Recognition of a ChrR-like cupin domain by a helical minibinder

A surface made mostly of loops poses an awkward chemical problem. It mixes exposed backbone and charged side chains with nonpolar patches, and a partner must cover the patches without stranding the polar groups away from water. Here the surface belongs to a ChrR-like cupin domain-containing protein from Alphaproteobacteria, and the partner is a helical minibinder of 94 residues.

Target sequence: MRRMARPHIEWIQAQALPWQHDAIAARDGADAKILSRDDATGAVSCIIRYPAGYSRDPEWLAADEEFWVLDGGIAIDGVEYGEHTYAHLPKDMPRSGFSSANGAAVLTFFSATPVATQGGQGRAFDERRLVRRLAAADNIWDGDFAAMGLQSMASTARMRRLRTDPDTGEITYLTATIAFRQGERSERHPVVQEFFLISGELAGDLGTMQSGAYCWRPPFFKHAPYGSPTGTLLLFRSVGGPQTTDWEDPDQPFTWQPDHKPVLPPDLAPLMAKPWPRPERY

Starting binder: GRELSDEDFFEIMRYVSLVELQLEEVDSEAYEILKKRSFRIFEAWEDEDKEDEAFEQIELLLDEAEEFKEILKENGVDLTIVIKMIEFLEKVLA

Computed backbone of the complex, before any changes:
Amino acid sequence: MRRMARPHIEWIQAQALPWQHDAIAARDGADAKILSRDDATGAVSCIIRYPAGYSRDPEWLAADEEFWVLDGGIAIDGVEYGEHTYAHLPKDMPRSGFSSANGAAVLTFFSATPVATQGGQGRAFDERRLVRRLAAADNIWDGDFAAMGLQSMASTARMRRLRTDPDTGEITYLTATIAFRQGERSERHPVVQEFFLISGELAGDLGTMQSGAYCWRPPFFKHAPYGSPTGTLLLFRSVGGPQTTDWEDPDQPFTWQPDHKPVLPPDLAPLMAKPWPRPERY
Amino acid sequence: GRELSDEDFFEIMRYVSLVELQLEEVDSEAYEILKKRSFRIFEAWEDEDKEDEAFEQIELLLDEAEEFKEILKENGVDLTIVIKMIEFLEKVLA
């Protein structure tokens, strides 16, 4: 009966959520899908859909803005962000401009209510938290799984670290797995694990996730084994601290056809009453 | 009795995770002890009938953290995190 600021979501398909116009006040004129929100702090995980021709005058935000571009592109301070690019922009950092000439869908994490203040000066900000731009396609993935207790994945997956918080140890990282990777063990982590399935199909102990699947997983929740017939691209965030991994024997062996039993709060559970369909091919 | 607040529980888990990363590199036995302790704190915190046990487990963690500090010191590892953990645990237990 313990209360959590953000509910256990394992999992919701972003496709099942509504686009809400002006849902993020600091990004008025855009639509958003709210994935998860902390009502006390205003921290929010969302997908923002920017219309073609979207722009903002110079401003700064009262929250960190962390993002991964899913489709289209945005430009901030003359830096271009197309598909599969990442940034973490600290609160108070000045933004000389923001635009999306052709529109975009952007997976976005605000660390608190992202109050925008007009003007180009900003304030002193923590440069240690700045990741101006990383593109997955521009870099060789280093596969450093051992630092998270995931060394068993290194033969069938690659990892790209995008951010490490210098004070808390929180990380944001990508994994890319080969097709037909199959795990054999379950995992637990002492901190929150948040993730988004950017592409591919992921079979696991609670069902089969399709691209667009989103999770907010509380500490120590037992999960996996996982496998994928397609291979996957996943974005993970450890929230509240670094990720470490406790491996356990699974309750059930891995299967390519798991039962469908997502864990969701009552208001979201009807949206995932049935397995999500595999996307149409052509 | 006392209740372990959610905020204090999550802060303990943050310190535990940071110290786990340090210990894994230098002492696998200490690493396993810390992992088991953190899970016992979680089990007690999750069960509202076990609030006294959660504080008992935190007292054990504090004792173990003094040993972890000595292990880290002997291996030349920065002690800032483990010292802050000890201070926070003392505050929680006060």

All structures and outcomes below are computed, and none has been confirmed by experiment. In the starting model, binder helix 1 lies across target P190, P219 and the loop around P242, while helix 2 meets target R2, R188, F220 and D246. Each mutant carries one substitution in the binder and is ranked against the current lead, initially the starting design.

1. The R14→P mutant is predicted to be a severely impaired binder. R14, in helix 1, rests against target T168 and G240, whereas the proline mutant cannot be placed reliably on the target. Proline lacks both arginine's reach and a backbone amide hydrogen, so it probably sacrifices these contacts and distorts the helix.

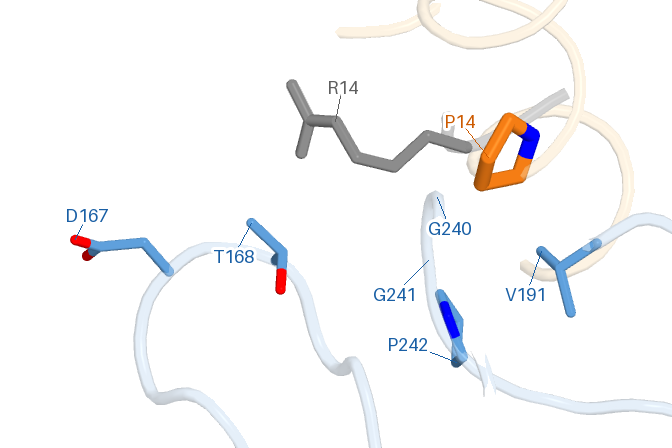
R14→P near target T168, G240 and G241, with the old side chain gray, the new one orange and target residues blue. Only one of the repeated predictions is pictured each time, with dashes for its possible hydrogen bonds; the text goes by what most predictions agree on, which may be fewer bonds.

2. Compared with the current lead, W45→Q is computed to be far worse. The indole of W45, in helix 2, lies against target R2, and with glutamine the binding geometry becomes uncertain. A broad aromatic face suits arginine, and a small polar amide is probably a poor replacement.

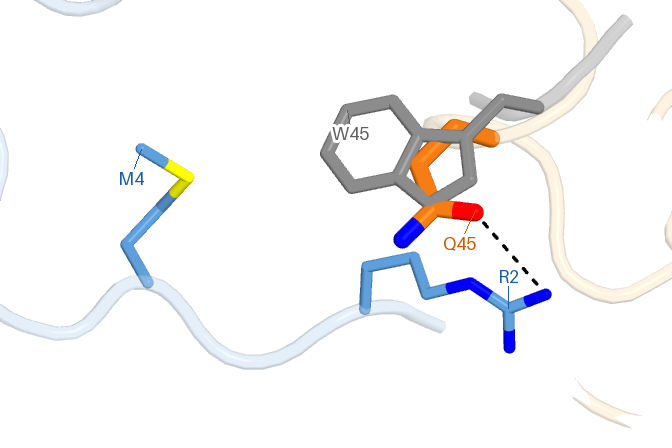
W45→Q beside target R2 and M4.

3. The substitution E46→A leaves the predicted stability of the complex about unchanged. E46, in helix 2, only grazes target R2, and alanine has similarly faint contact with target M1 and R2. The carboxylate appears to contribute little, and the starting design remains the current lead.

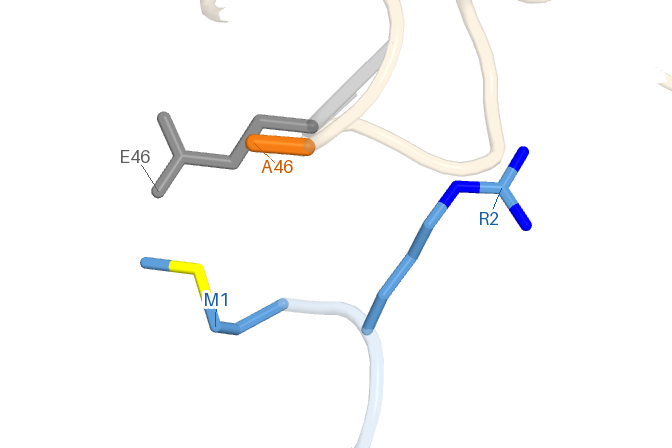
E46→A beside target M1 and R2.

4. In mutant F10→K, predicted binding is enhanced. F10, in helix 1, sits against target M4 and P219, while lysine only brushes target M4 and G240. Binder W45, however, gains contact with M4, so removing the phenyl ring may let the target's N-terminal segment settle against helix 2. This mutant becomes the current lead.

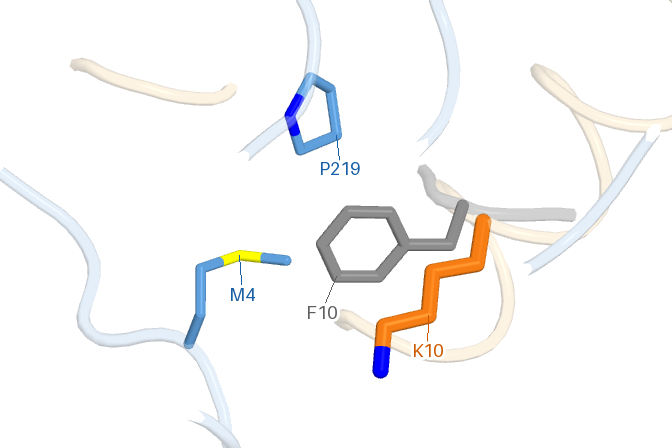
F10→K beside target M4 and P219.

5. Against the target, E46→Y makes for a far worse binder in the prediction. In the current lead, E46 forms a backbone-to-backbone hydrogen bond with target R2, but the tyrosine mutant has no dependable bound arrangement. Since alanine is tolerated here in the starting design, crowding by the ring is a likelier cause than loss of charge.

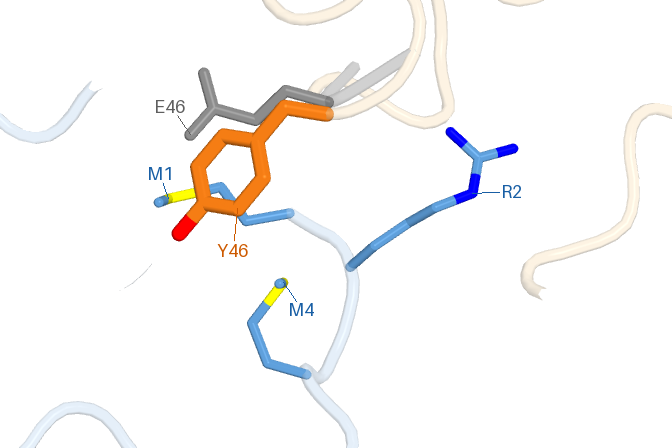
E46→Y beside target M1, R2 and M4.

6. Consider W45→M, which is expected to hurt binding greatly. W45 now contacts target R2 and M4 and makes a backbone hydrogen bond to R2. With methionine, the model finds no convincing placement. Hydrophobicity alone seems insufficient, perhaps because a flexible chain cannot reproduce the flat indole surface.

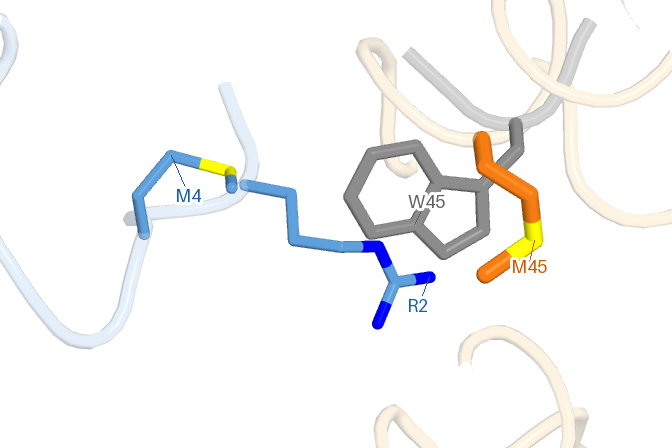
W45→M beside target R2 and M4.

7. For L21→I, the computed verdict is a roughly equivalent binder. Either isomer at this helix 1 position lies against target P242 and T244, suggesting that the patch accepts aliphatic bulk with either branching pattern. The current lead keeps leucine.

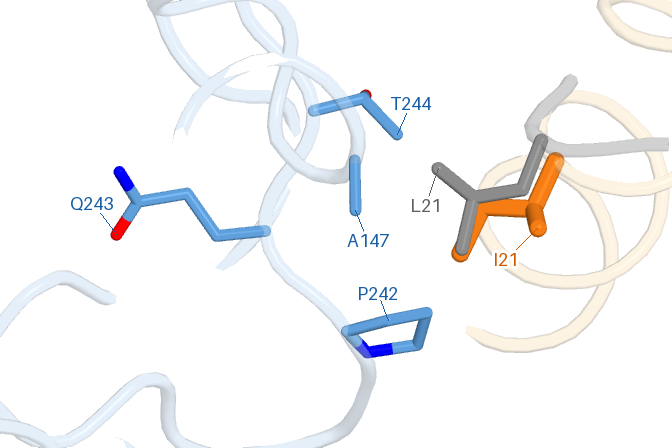
L21→I near target A147, P242, Q243 and T244.

8. Relative to the current lead, E48→A is predicted to bind less well. E48, in the loop after helix 2, lies alongside target R2, which alanine scarcely reaches. The loss plausibly reflects both a smaller contact surface and the removal of negative charge near the arginine.

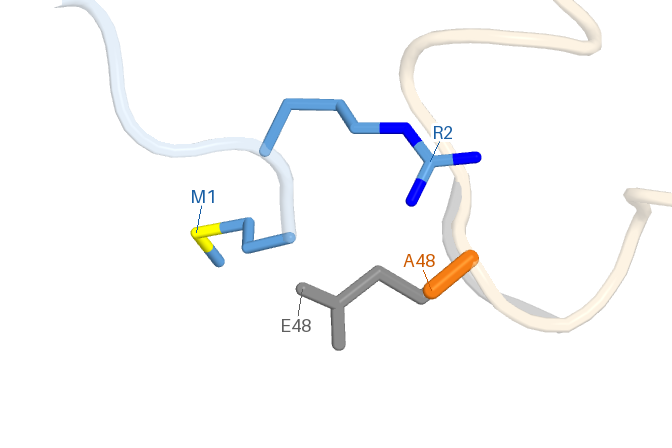
E48→A beside target M1 and R2.

9. The substitution L18→Y strongly destabilizes the modelled complex. L18, in helix 1, contacts target P242. Tyrosine keeps that contact, reaches target T168 and G169, and hydrogen-bonds to the G169 backbone, while binder S17 gains a hydrogen bond to the P242 backbone. These added contacts do not explain the result, although fitting a rigid ring and desolvating its hydroxyl may cost more than they return.

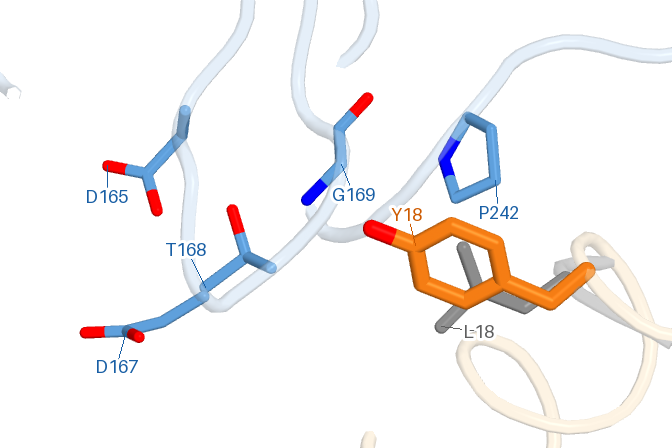
L18→Y near target T168, G169 and P242.

10. In mutant D6→E, predicted binding is greatly enhanced. D6, early in helix 1, only skims target R2 and R3. Glutamate lies against target M4 and hydrogen-bonds to the backbone of target A5. The charge is the same, so the reach of the extra methylene is the likely benefit. D6→E joins F10→K in the current lead.

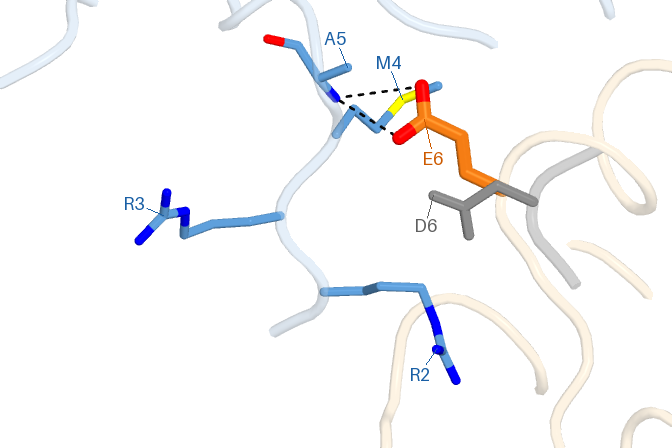
D6→E beside target R2, R3, M4 and A5.

11. Against the target, Y31→V makes for a better predicted binder. Neither residue at this helix 2 position keeps a steady contact with the target, so the contacts offer no explanation. An effect on the binder's own packing is possible. The substitution is carried into the current lead.

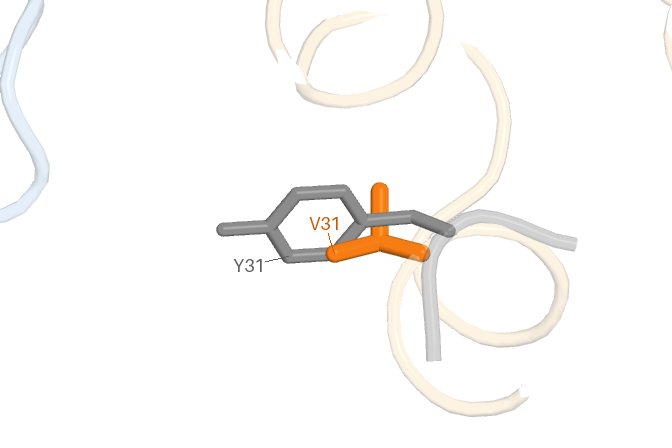
Y31→V, with no target residue close enough to be drawn.

12. Consider S38→A, which makes little difference to expected binding. Both small side chains, in helix 2, sit at the fringe of target F220. The hydroxyl appears dispensable, but removing it brings no clear gain, and serine stays.

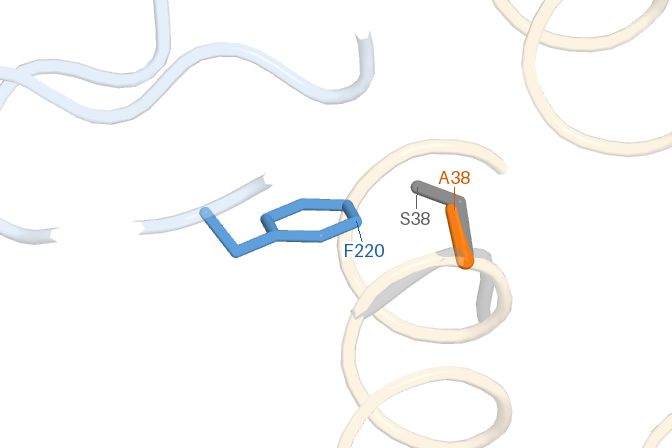
S38→A beside target F220.

13. The K35→H mutant is predicted to be an impaired binder. K35, in helix 2, forms a salt bridge with target D246 and a hydrogen bond to the backbone of target T245. Histidine touches and hydrogen-bonds to D246 but makes neither original bond. Elsewhere, binder R14 loses contact with target G241, binder S38 gains contact with target F220, and binder E20 no longer sits near the like charge of D246. The last two changes apparently cannot make up for losing lysine's charge and reach.

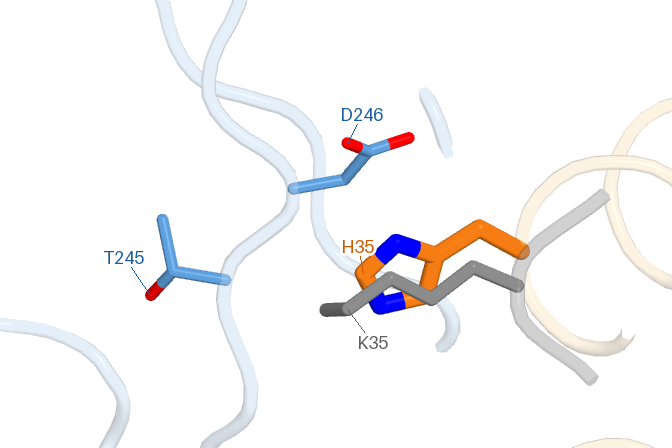
K35→H beside target T245 and D246.

14. Compared with the current lead, K35→N is computed to be far worse. Asparagine still touches target D246, but the salt bridge and the bond to target T245 are gone. Binder R14 and E20 change as they do with histidine, and binder K10 also loses the contact it has with target M4 in the current lead. The lack of any replacement hydrogen bond may explain the larger penalty.

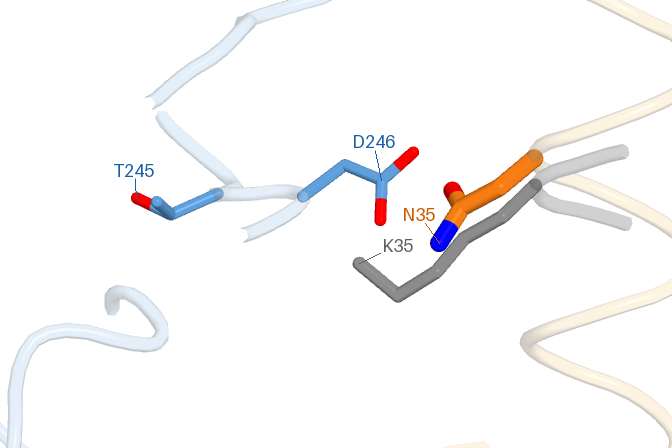
K35→N beside target T245 and D246.

15. Against the target, L18→M makes for an essentially unchanged binder in the model. Methionine preserves the contact with target P242 and adds one with target T168. A flexible nonpolar chain seems to be accommodated more easily than tyrosine, but the added contact brings no clear advantage, and leucine is retained.

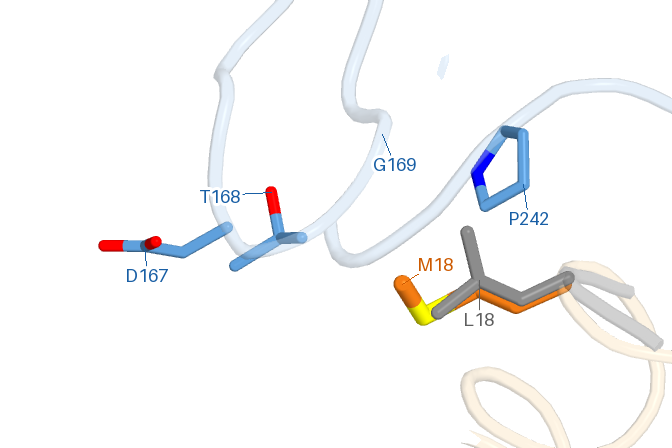
L18→M near target D167, T168, G169 and P242.

16. Consider W45→Q on the current lead, where it is predicted to hurt binding. Glutamine keeps only a glancing contact with target R2, losing the backbone hydrogen bond and the contact with target M4. Binder E6 and K10 also part from M4, and E6 loses its bond to target A5. The indole thus appears to position the target's N-terminal segment for other binder residues. The penalty is smaller than in the starting design, perhaps because the retained substitutions together cushion it.

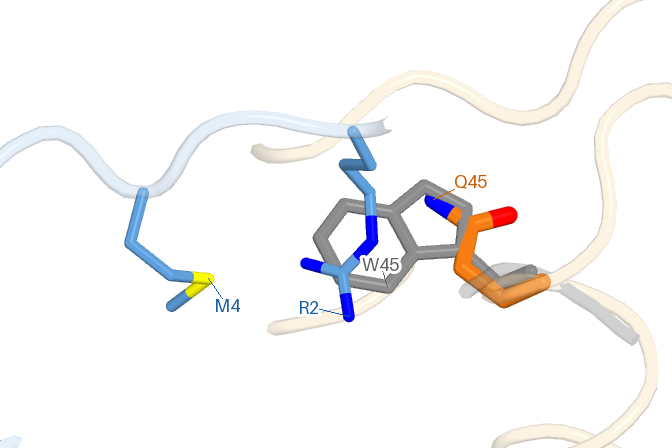
W45→Q with target R2 and M4.

The best design of the series is D6→E/F10→K/Y31→V. It ranks far above the start in predicted binding, and its interface is modelled with confidence.

Final binder: GRELSEEDFKEIMRYVSLVELQLEEVDSEAVEILKKRSFRIFEAWEDEDKEDEAFEQIELLLDEAEEFKEILKENGVDLTIVIKMIEFLEKVLA

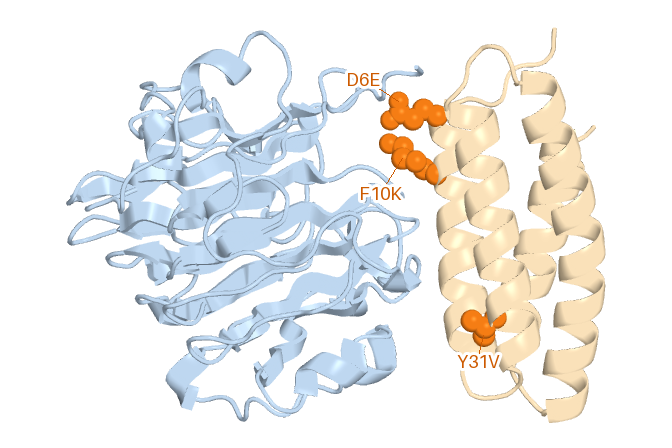
The final complex, with the target pale blue, the binder pale orange and the side chains of D6→E/F10→K/Y31→V as orange spheres.

The predictions favor a binder that holds both the target's N-terminal segment and the region around target D246. For the first, they favor tryptophan at binder position 45 against target R2 and M4, glutamate at 6 to reach the target A5 backbone, and glutamate at 48 beside R2. For the second, they favor lysine at 35, which pairs with D246 while bonding to the target T245 backbone. Lysine is also preferred to phenylalanine at binder position 10, and valine to tyrosine at 31, possibly through indirect effects.

Between these anchors, nonaromatic hydrophobic side chains at binder positions 18 and 21 suit target P242, and binder R14 spans target T168 and G240. Binder F9, M13, F39 and F42 cover the patch formed by target P190, P219 and F220, although no mutant tests them. The predictions disfavor proline at binder position 14, tyrosine at 18 or 46, shorter neutral side chains at 35 or 48, and glutamine or methionine in place of the indole at 45.